Q: How does a binder grip a surface that mixes exposed tyrosine rings with acidic side chains? The rings offer nonpolar faces and polar tips, while the acids give up water reluctantly. That is the problem at this site on a polymerase nucleotidyl transferase domain-containing protein from Fusobacteriaceae.

The target sequence is: MNKNEILKKLKENKNIFEEYGVEKIGLFGSYAFGKETSESDIDILIKLKKDKMYKNYCKTKYFLEDLFHKDIDLITINQFEQEYKTKVARDNRDKIRKEILESVIYV

The starting binder, a nanobody (VHH), is: QLQLVESGGGLVQAGGSLRLSCTASGSVSDMGWFRQGPGKEREFVAVIIVRNGQIYYVDSVKGRFTISRDNAKNTLYLQMNSLKSEDTAVYYCAAPRGRRSREIYWGKGTRVTVSS

A model of the two together, with the target as the first chain:
Amino acid sequence: MNKNEILKKLKENKNIFEEYGVEKIGLFGSYAFGKETSESDIDILIKLKKDKMYKNYCKTKYFLEDLFHKDIDLITINQFEQEYKTKVARDNRDKIRKEILESVIYV
Amino acid sequence: QLQLVESGGGLVQAGGSLRLSCTASGSVSDMGWFRQGPGKEREFVAVIIVRNGQIYYVDSVKGRFTISRDNAKNTLYLQMNSLKSEDTAVYYCAAPRGRRSREIYWGKGTRVTVSS
């Protein structure tokens, strides 16, 4: 399964993601760059509505796992908006955010 | 079989603090806390996603409770500050039974009683 197949399936199921409170969904990481291996997780970025966020995170993750039959690394963009108390934590958050934004492909 | 062992519950006055611990016998993808108050259904409290470190709280505890994990000890913590009588509950540690399992392992629970 490659980038284009993943993006097609995400697009085809936008109504289900919307039902789960997903406002934006995109592919990032190795699949987005075309550098995946057979052991690579599929990296998905979403923005969730605030209401029932953890429940909706779980529903979305389970649906994606069923859809792709692979482990899903599901990240919410909302986590990049948290305040962090140490420089190390802020630097790590900024590095991860930069890596995702450089590769993300929204559908 | 995954085993979850909670500790740290007890009796505390309103405004006080407690720290709960939960030790897991094996690797888990996420770990969290749920609670069941008298006459209520079990409700979500907090979770940390092990793979990427994402943290979620129920709104009623935001700013008062802090979840954290010591990966070396396979131990989940819940620091509970500014406790209120409505926080009185049995607190359960929870984790999925396997990497993609929807079944949940539950601990035995630890009792927290907040007196006014």

A: It takes a match in both shape and charge. Structures and outcomes here are all computed, with nothing measured in a lab. Each trial is compared with the parent, meaning the best design so far, and numbering runs sequentially along each chain rather than by an antibody scheme.

Q: The binder's Arg100 rests against target Glu65 and Lys70 and hydrogen-bonds to the backbone of His69. What does proline in place of Arg100 do?

A: It is strongly disfavored by the calculation, and the variant cannot be placed reliably. Proline lacks arginine's reach, charge and hydrogen-bond donors, and it restricts the backbone. Any of these could contribute.

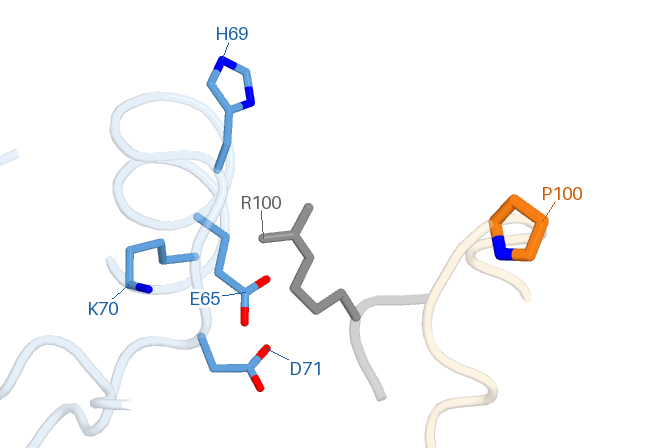
Proline (orange) in place of Arg100 (gray), overlaid on the parent's pose, with target Glu65, His69, Lys70 and Asp71 in blue. Only one of the repeated predictions is pictured each time, with dashes for its possible hydrogen bonds; the description keeps to bonds found in a majority of the models.

Q: Binder Arg51 forms a salt bridge with target Asp41 and touches Asp73. How does threonine in place of Arg51 fare?

A: It is a predicted loss, with no dependable pose. A short, neutral side chain presumably cannot replace a long cation between these acids.

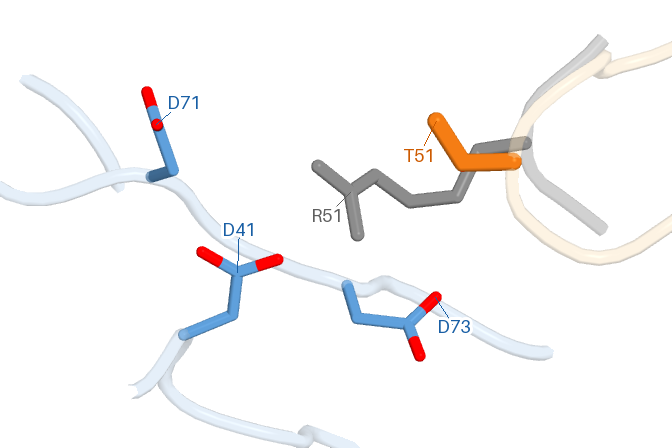
Threonine in place of Arg51, with target Asp41, Asp71 and Asp73.

Q: What about threonine in place of Val28, a binder residue with no steady target contact?

A: The prediction is about the same, and the parent stays. Threonine makes no lasting contact either, so this similarly sized replacement probably goes unnoticed at the interface.

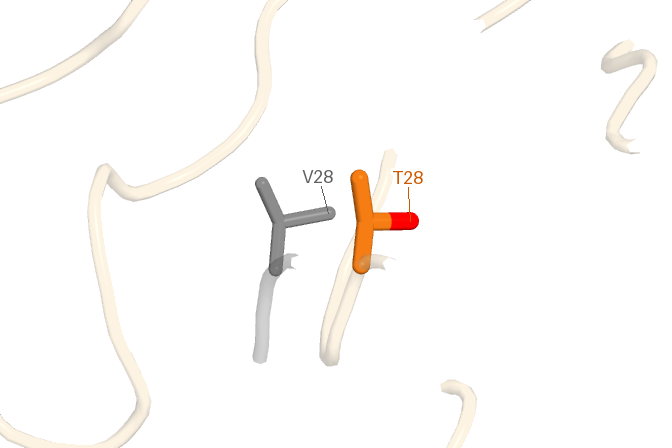
Threonine in place of Val28, with no target residue close enough to draw.

Q: Binder Asn52 hydrogen-bonds to target Asp73 and lies against Ile75. What happens with valine in place of Asn52?

A: The mutation is expected to hurt, and the binding arrangement becomes uncertain. Valine might suit the isoleucine, but its side chain cannot donate a hydrogen bond to the aspartate, which is the likely cost.

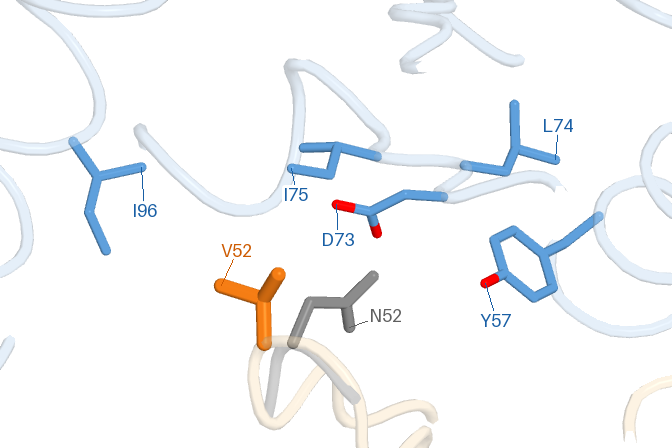
Valine in place of Asn52, overlaid on the parent's pose, with target Tyr57, Asp73, Leu74 and Ile75.

Q: Binder Ile49 sits against target Tyr57. How does methionine in place of Ile49 compare?

A: It is inferior by the score, and its contacts cannot be trusted. Both residues are nonpolar, so isoleucine's compact, branched shape may be what matters.

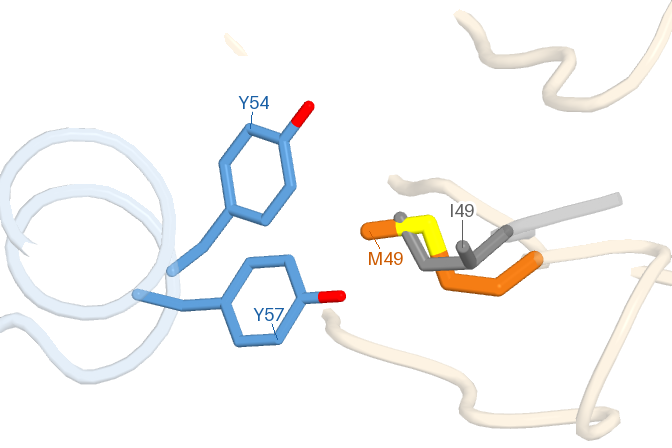
Methionine in place of Ile49, with target Tyr54 and Tyr57.

Q: And tryptophan in place of Ile49, at that same contact?

A: That is a large predicted loss, again without a reliable pose. The double ring may crowd the target. Together with methionine, it suggests a snug space that resists longer or bulkier side chains.

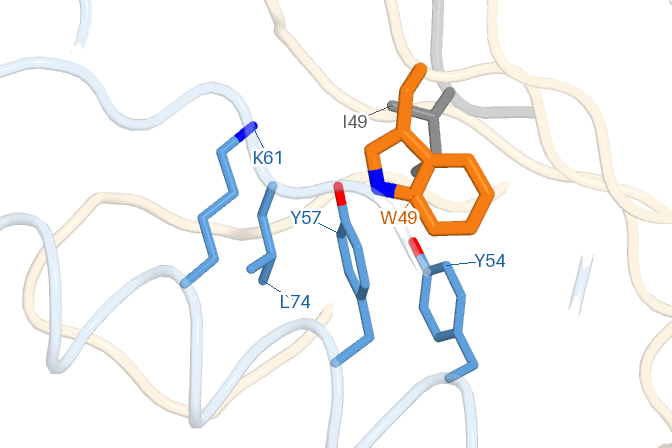
Tryptophan in place of Ile49, with target Tyr54, Tyr57, Lys61 and Leu74.

Q: Binder Arg102 leans on target Tyr62, hydrogen-bonds to its backbone and forms a salt bridge with Asp66. What does glutamine in place of Arg102 give?

A: The calculation heavily disfavors it and settles on no clear arrangement. Glutamine can still donate hydrogen bonds, so the missing charge or length probably accounts for the loss.

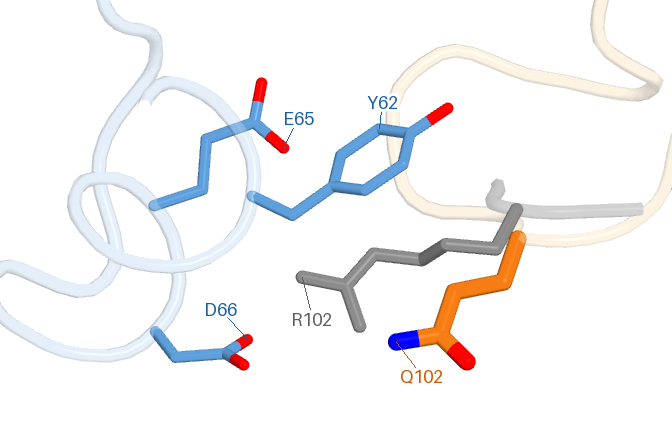
Glutamine in place of Arg102, overlaid on the parent's pose, with target Tyr62, Glu65 and Asp66.

Q: What about alanine in place of Arg102, facing the same partners?

A: It is far inferior by the score, with its placement in doubt. A methyl group can neither pair with an acid nor cover much of a ring, and both trials suggest that arginine is valued for doing several jobs at once.

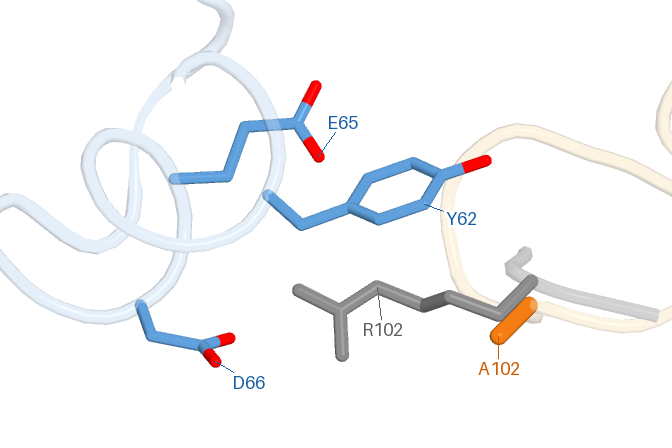
Alanine in place of Arg102, overlaid on the parent's pose, with target Tyr62, Glu65 and Asp66.

Q: Binder Val47 touches target Tyr54. What comes of tryptophan in place of Val47?

A: The result is about level, so valine stays. Tryptophan keeps the packing and adds a hydrogen bond to Tyr54. Elsewhere, the backbone of binder Arg99 gains a hydrogen bond to target Lys61, while binder Arg51 loses its packing against target Asp73. These changes may offset one another.

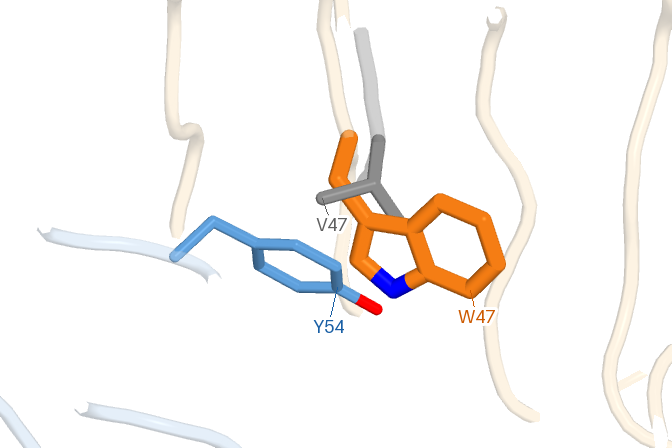
Tryptophan in place of Val47, with target Tyr54.

Q: Binder Asp30 hydrogen-bonds to target Tyr54. How does glutamate in place of Asp30 fare?

A: It is a large predicted gain and becomes the parent. Glu30 bonds to the same tyrosine, and binder Arg51 stops packing against target Asp73, so the contacts alone do not explain the gain. Perhaps the extra methylene lets the carboxylate meet the hydroxyl with less strain.

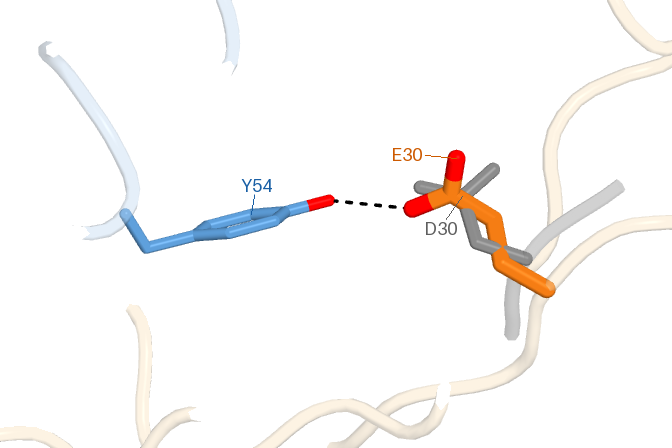
Glutamate in place of Asp30, with target Tyr54.

Q: Binder Ile104 has no consistent contact with the target. What does tyrosine in place of Ile104 do?

A: It is favored by the calculation and is carried forward with Glu30. Tyr104 hydrogen-bonds to target Tyr54, and binder Arg100 picks up packing against target Lys70 relative to the parent. The longer side chain with a polar tip plausibly reaches a partner that isoleucine cannot.

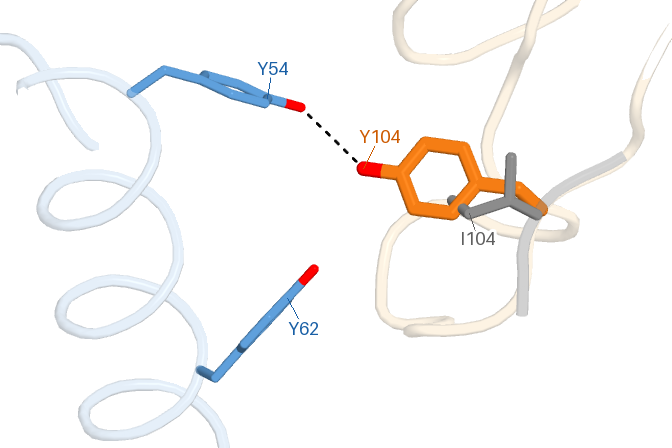
Tyrosine in place of Ile104, with target Tyr54 and Tyr62.

Q: Binder Tyr56 nestles among target Met53, Tyr54, Tyr57 and Thr76, hydrogen-bonding to the threonine. What about arginine in place of Tyr56?

A: This is expected to hurt badly, and no trustworthy pose emerges. The largely nonpolar pocket probably suits a flat ring far better than a flexible, charged chain, whatever the acids elsewhere on the target attract.

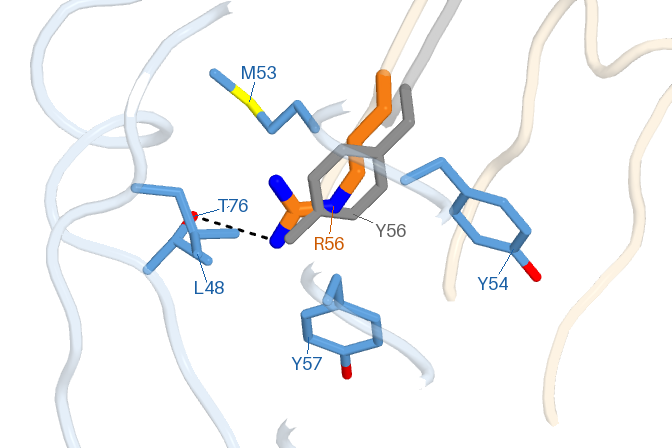
Arginine in place of Tyr56, with target Leu48, Met53, Tyr54, Tyr57 and Thr76.

Q: Binder Pro96 makes no steady contact. What happens with lysine in place of Pro96?

A: The variant is superior by the score, and Lys96 joins Glu30 and Tyr104 in the parent. It hydrogen-bonds to target Tyr62, while binder Arg51 loses a salt bridge that it makes with target Asp73 in the previous parent. The new bond may explain the gain, though freeing the backbone from proline could also contribute.

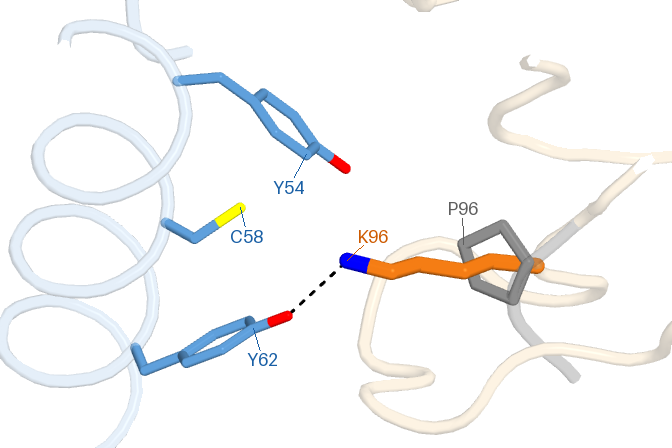
Lysine in place of Pro96, with target Tyr54, Cys58 and Tyr62.

Q: Binder Tyr104 is hydrogen-bonded to target Tyr54. What does the reversal, isoleucine in place of Tyr104, do in this parent?

A: It makes little predicted difference, and Tyr104 is retained. Isoleucine gives up the contact, but binder Lys96 gains a hydrogen bond to Tyr54. Lysine may be standing in for the tyrosine, which would explain why the value of Tyr104 depends on the rest of the design.

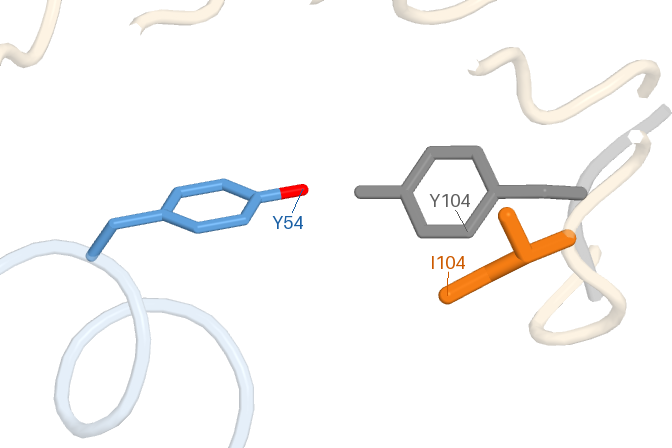
Isoleucine in place of Tyr104, with target Tyr54.

Q: How about histidine in place of Gly53, a binder residue with no regular target partner?

A: The calculation has no real preference, so glycine stays. Histidine finds no steady partner either, and probably lies clear of the interface.

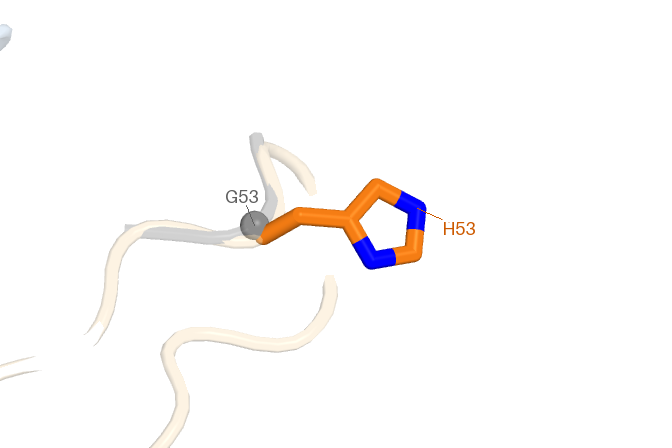
Histidine in place of Gly53, with no target residue near enough to show.

Q: Binder Val47 still rests on target Tyr54. What does threonine in place of Val47 give?

A: It is roughly a tie, leaving the parent unchanged. Threonine keeps that contact, and binder Glu30 adds packing against the same ring. With tryptophan also tolerated, position 47 seems undemanding about size and polarity.

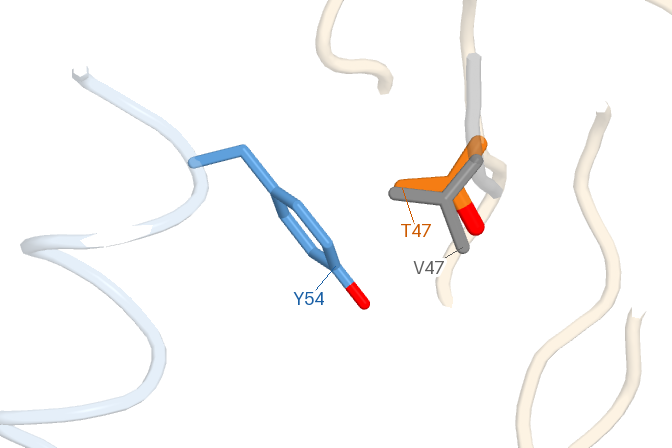
Threonine in place of Val47, with target Tyr54.

Q: Binder Arg97 has no lasting hold on the target. What about proline in place of Arg97?

A: It is expected neither to help nor to hurt, and is not kept. Proline also lacks a steady contact, and the loop apparently accommodates its rigidity here.

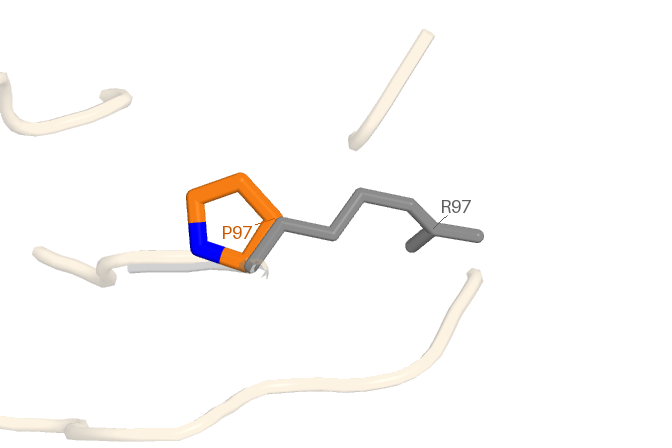
Proline in place of Arg97, with no target residue close enough to draw.

Q: And glutamate in place of Arg97, reversing the charge at that position?

A: The prediction hardly moves, so arginine remains. Glutamate has no stable target partner either. This suggests that positive charge matters where it meets particular target groups, more than as a property of the whole loop.

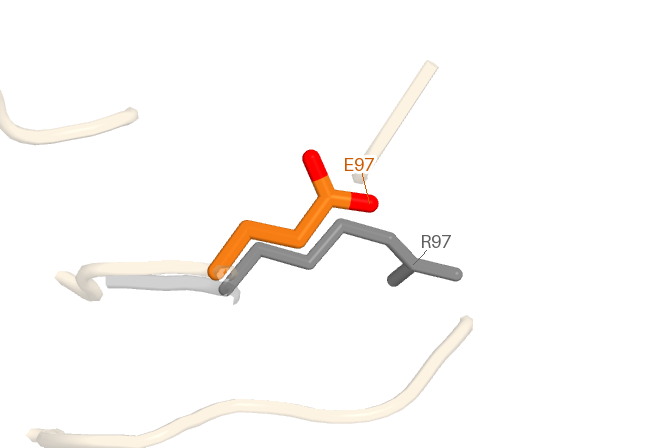
Glutamate in place of Arg97, with no target residue within drawing range.

Q: What does glutamate in place of Gly53 do, given that this binder glycine has no steady contact?

A: The outcome is essentially unchanged, and the parent stands. Glutamate, like histidine, fails to engage the target, which fits a position with room to spare.

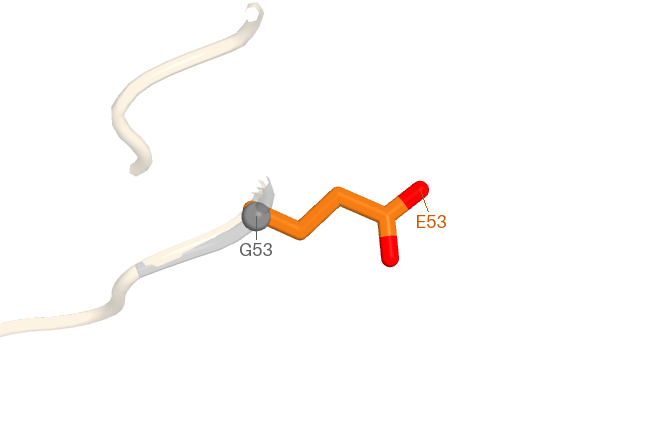
Glutamate in place of Gly53, with no target residue near enough to show.

Q: Which design comes out best overall?

A: The one carrying Glu30, Lys96 and Tyr104. It is far superior to the starting design by the score, and its interface is predicted with confidence, although whether it really binds is unknown.

Its sequence is: QLQLVESGGGLVQAGGSLRLSCTASGSVSEMGWFRQGPGKEREFVAVIIVRNGQIYYVDSVKGRFTISRDNAKNTLYLQMNSLKSEDTAVYYCAAKRGRRSREYYWGKGTRVTVSS

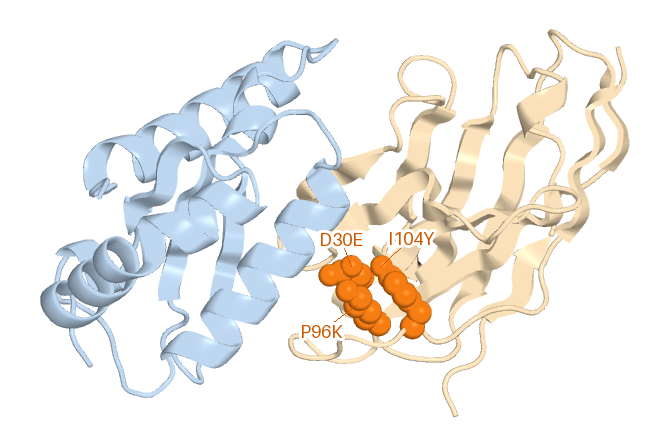
The whole final complex, with the target pale blue, the binder pale orange and the side chains that differ from the start as orange spheres.

Q: What does this target want from a binder, then?

A: The predictions favor meeting its tyrosines with both close packing and hydrogen bonds. For packing, they favor the aromatic binder Tyr56 among target Met53, Tyr54, Tyr57 and Thr76, and the compact, branched Ile49 against target Tyr57. Binder Phe44 and Val47 also cover target Tyr54, though the first is untested and the second is tolerant.

For hydrogen bonds, they favor long side chains with polar ends: above all glutamate at binder position 30 for target Tyr54, then lysine at 96 for target Tyr62. Tyrosine at 104 also reaches target Tyr54, but appears dispensable once that lysine is present.

Along the acidic part of the site, they favor arginines at binder positions 51, 100 and 102. In the final model, Arg51 pairs with target Asp41, Arg100 with target Asp71, and Arg102 with target Glu65 and Asp66. A hydrogen-bond donor, binder Asn52, suits target Asp73. Binder Arg99 pairs with target Asp41 and Asp71, and binder Gln54 bonds to the backbone of target Leu74 and Thr76, but no trial tests either.

The predictions argue against trading the arginines at 51, 100 or 102 for shorter neutral residues, making 52 nonpolar, putting a longer or bulkier residue at 49, or replacing the ring at 56 with a cation. Binder positions 28, 53 and 97 accept the mutations tried, but offer no predicted gain from them.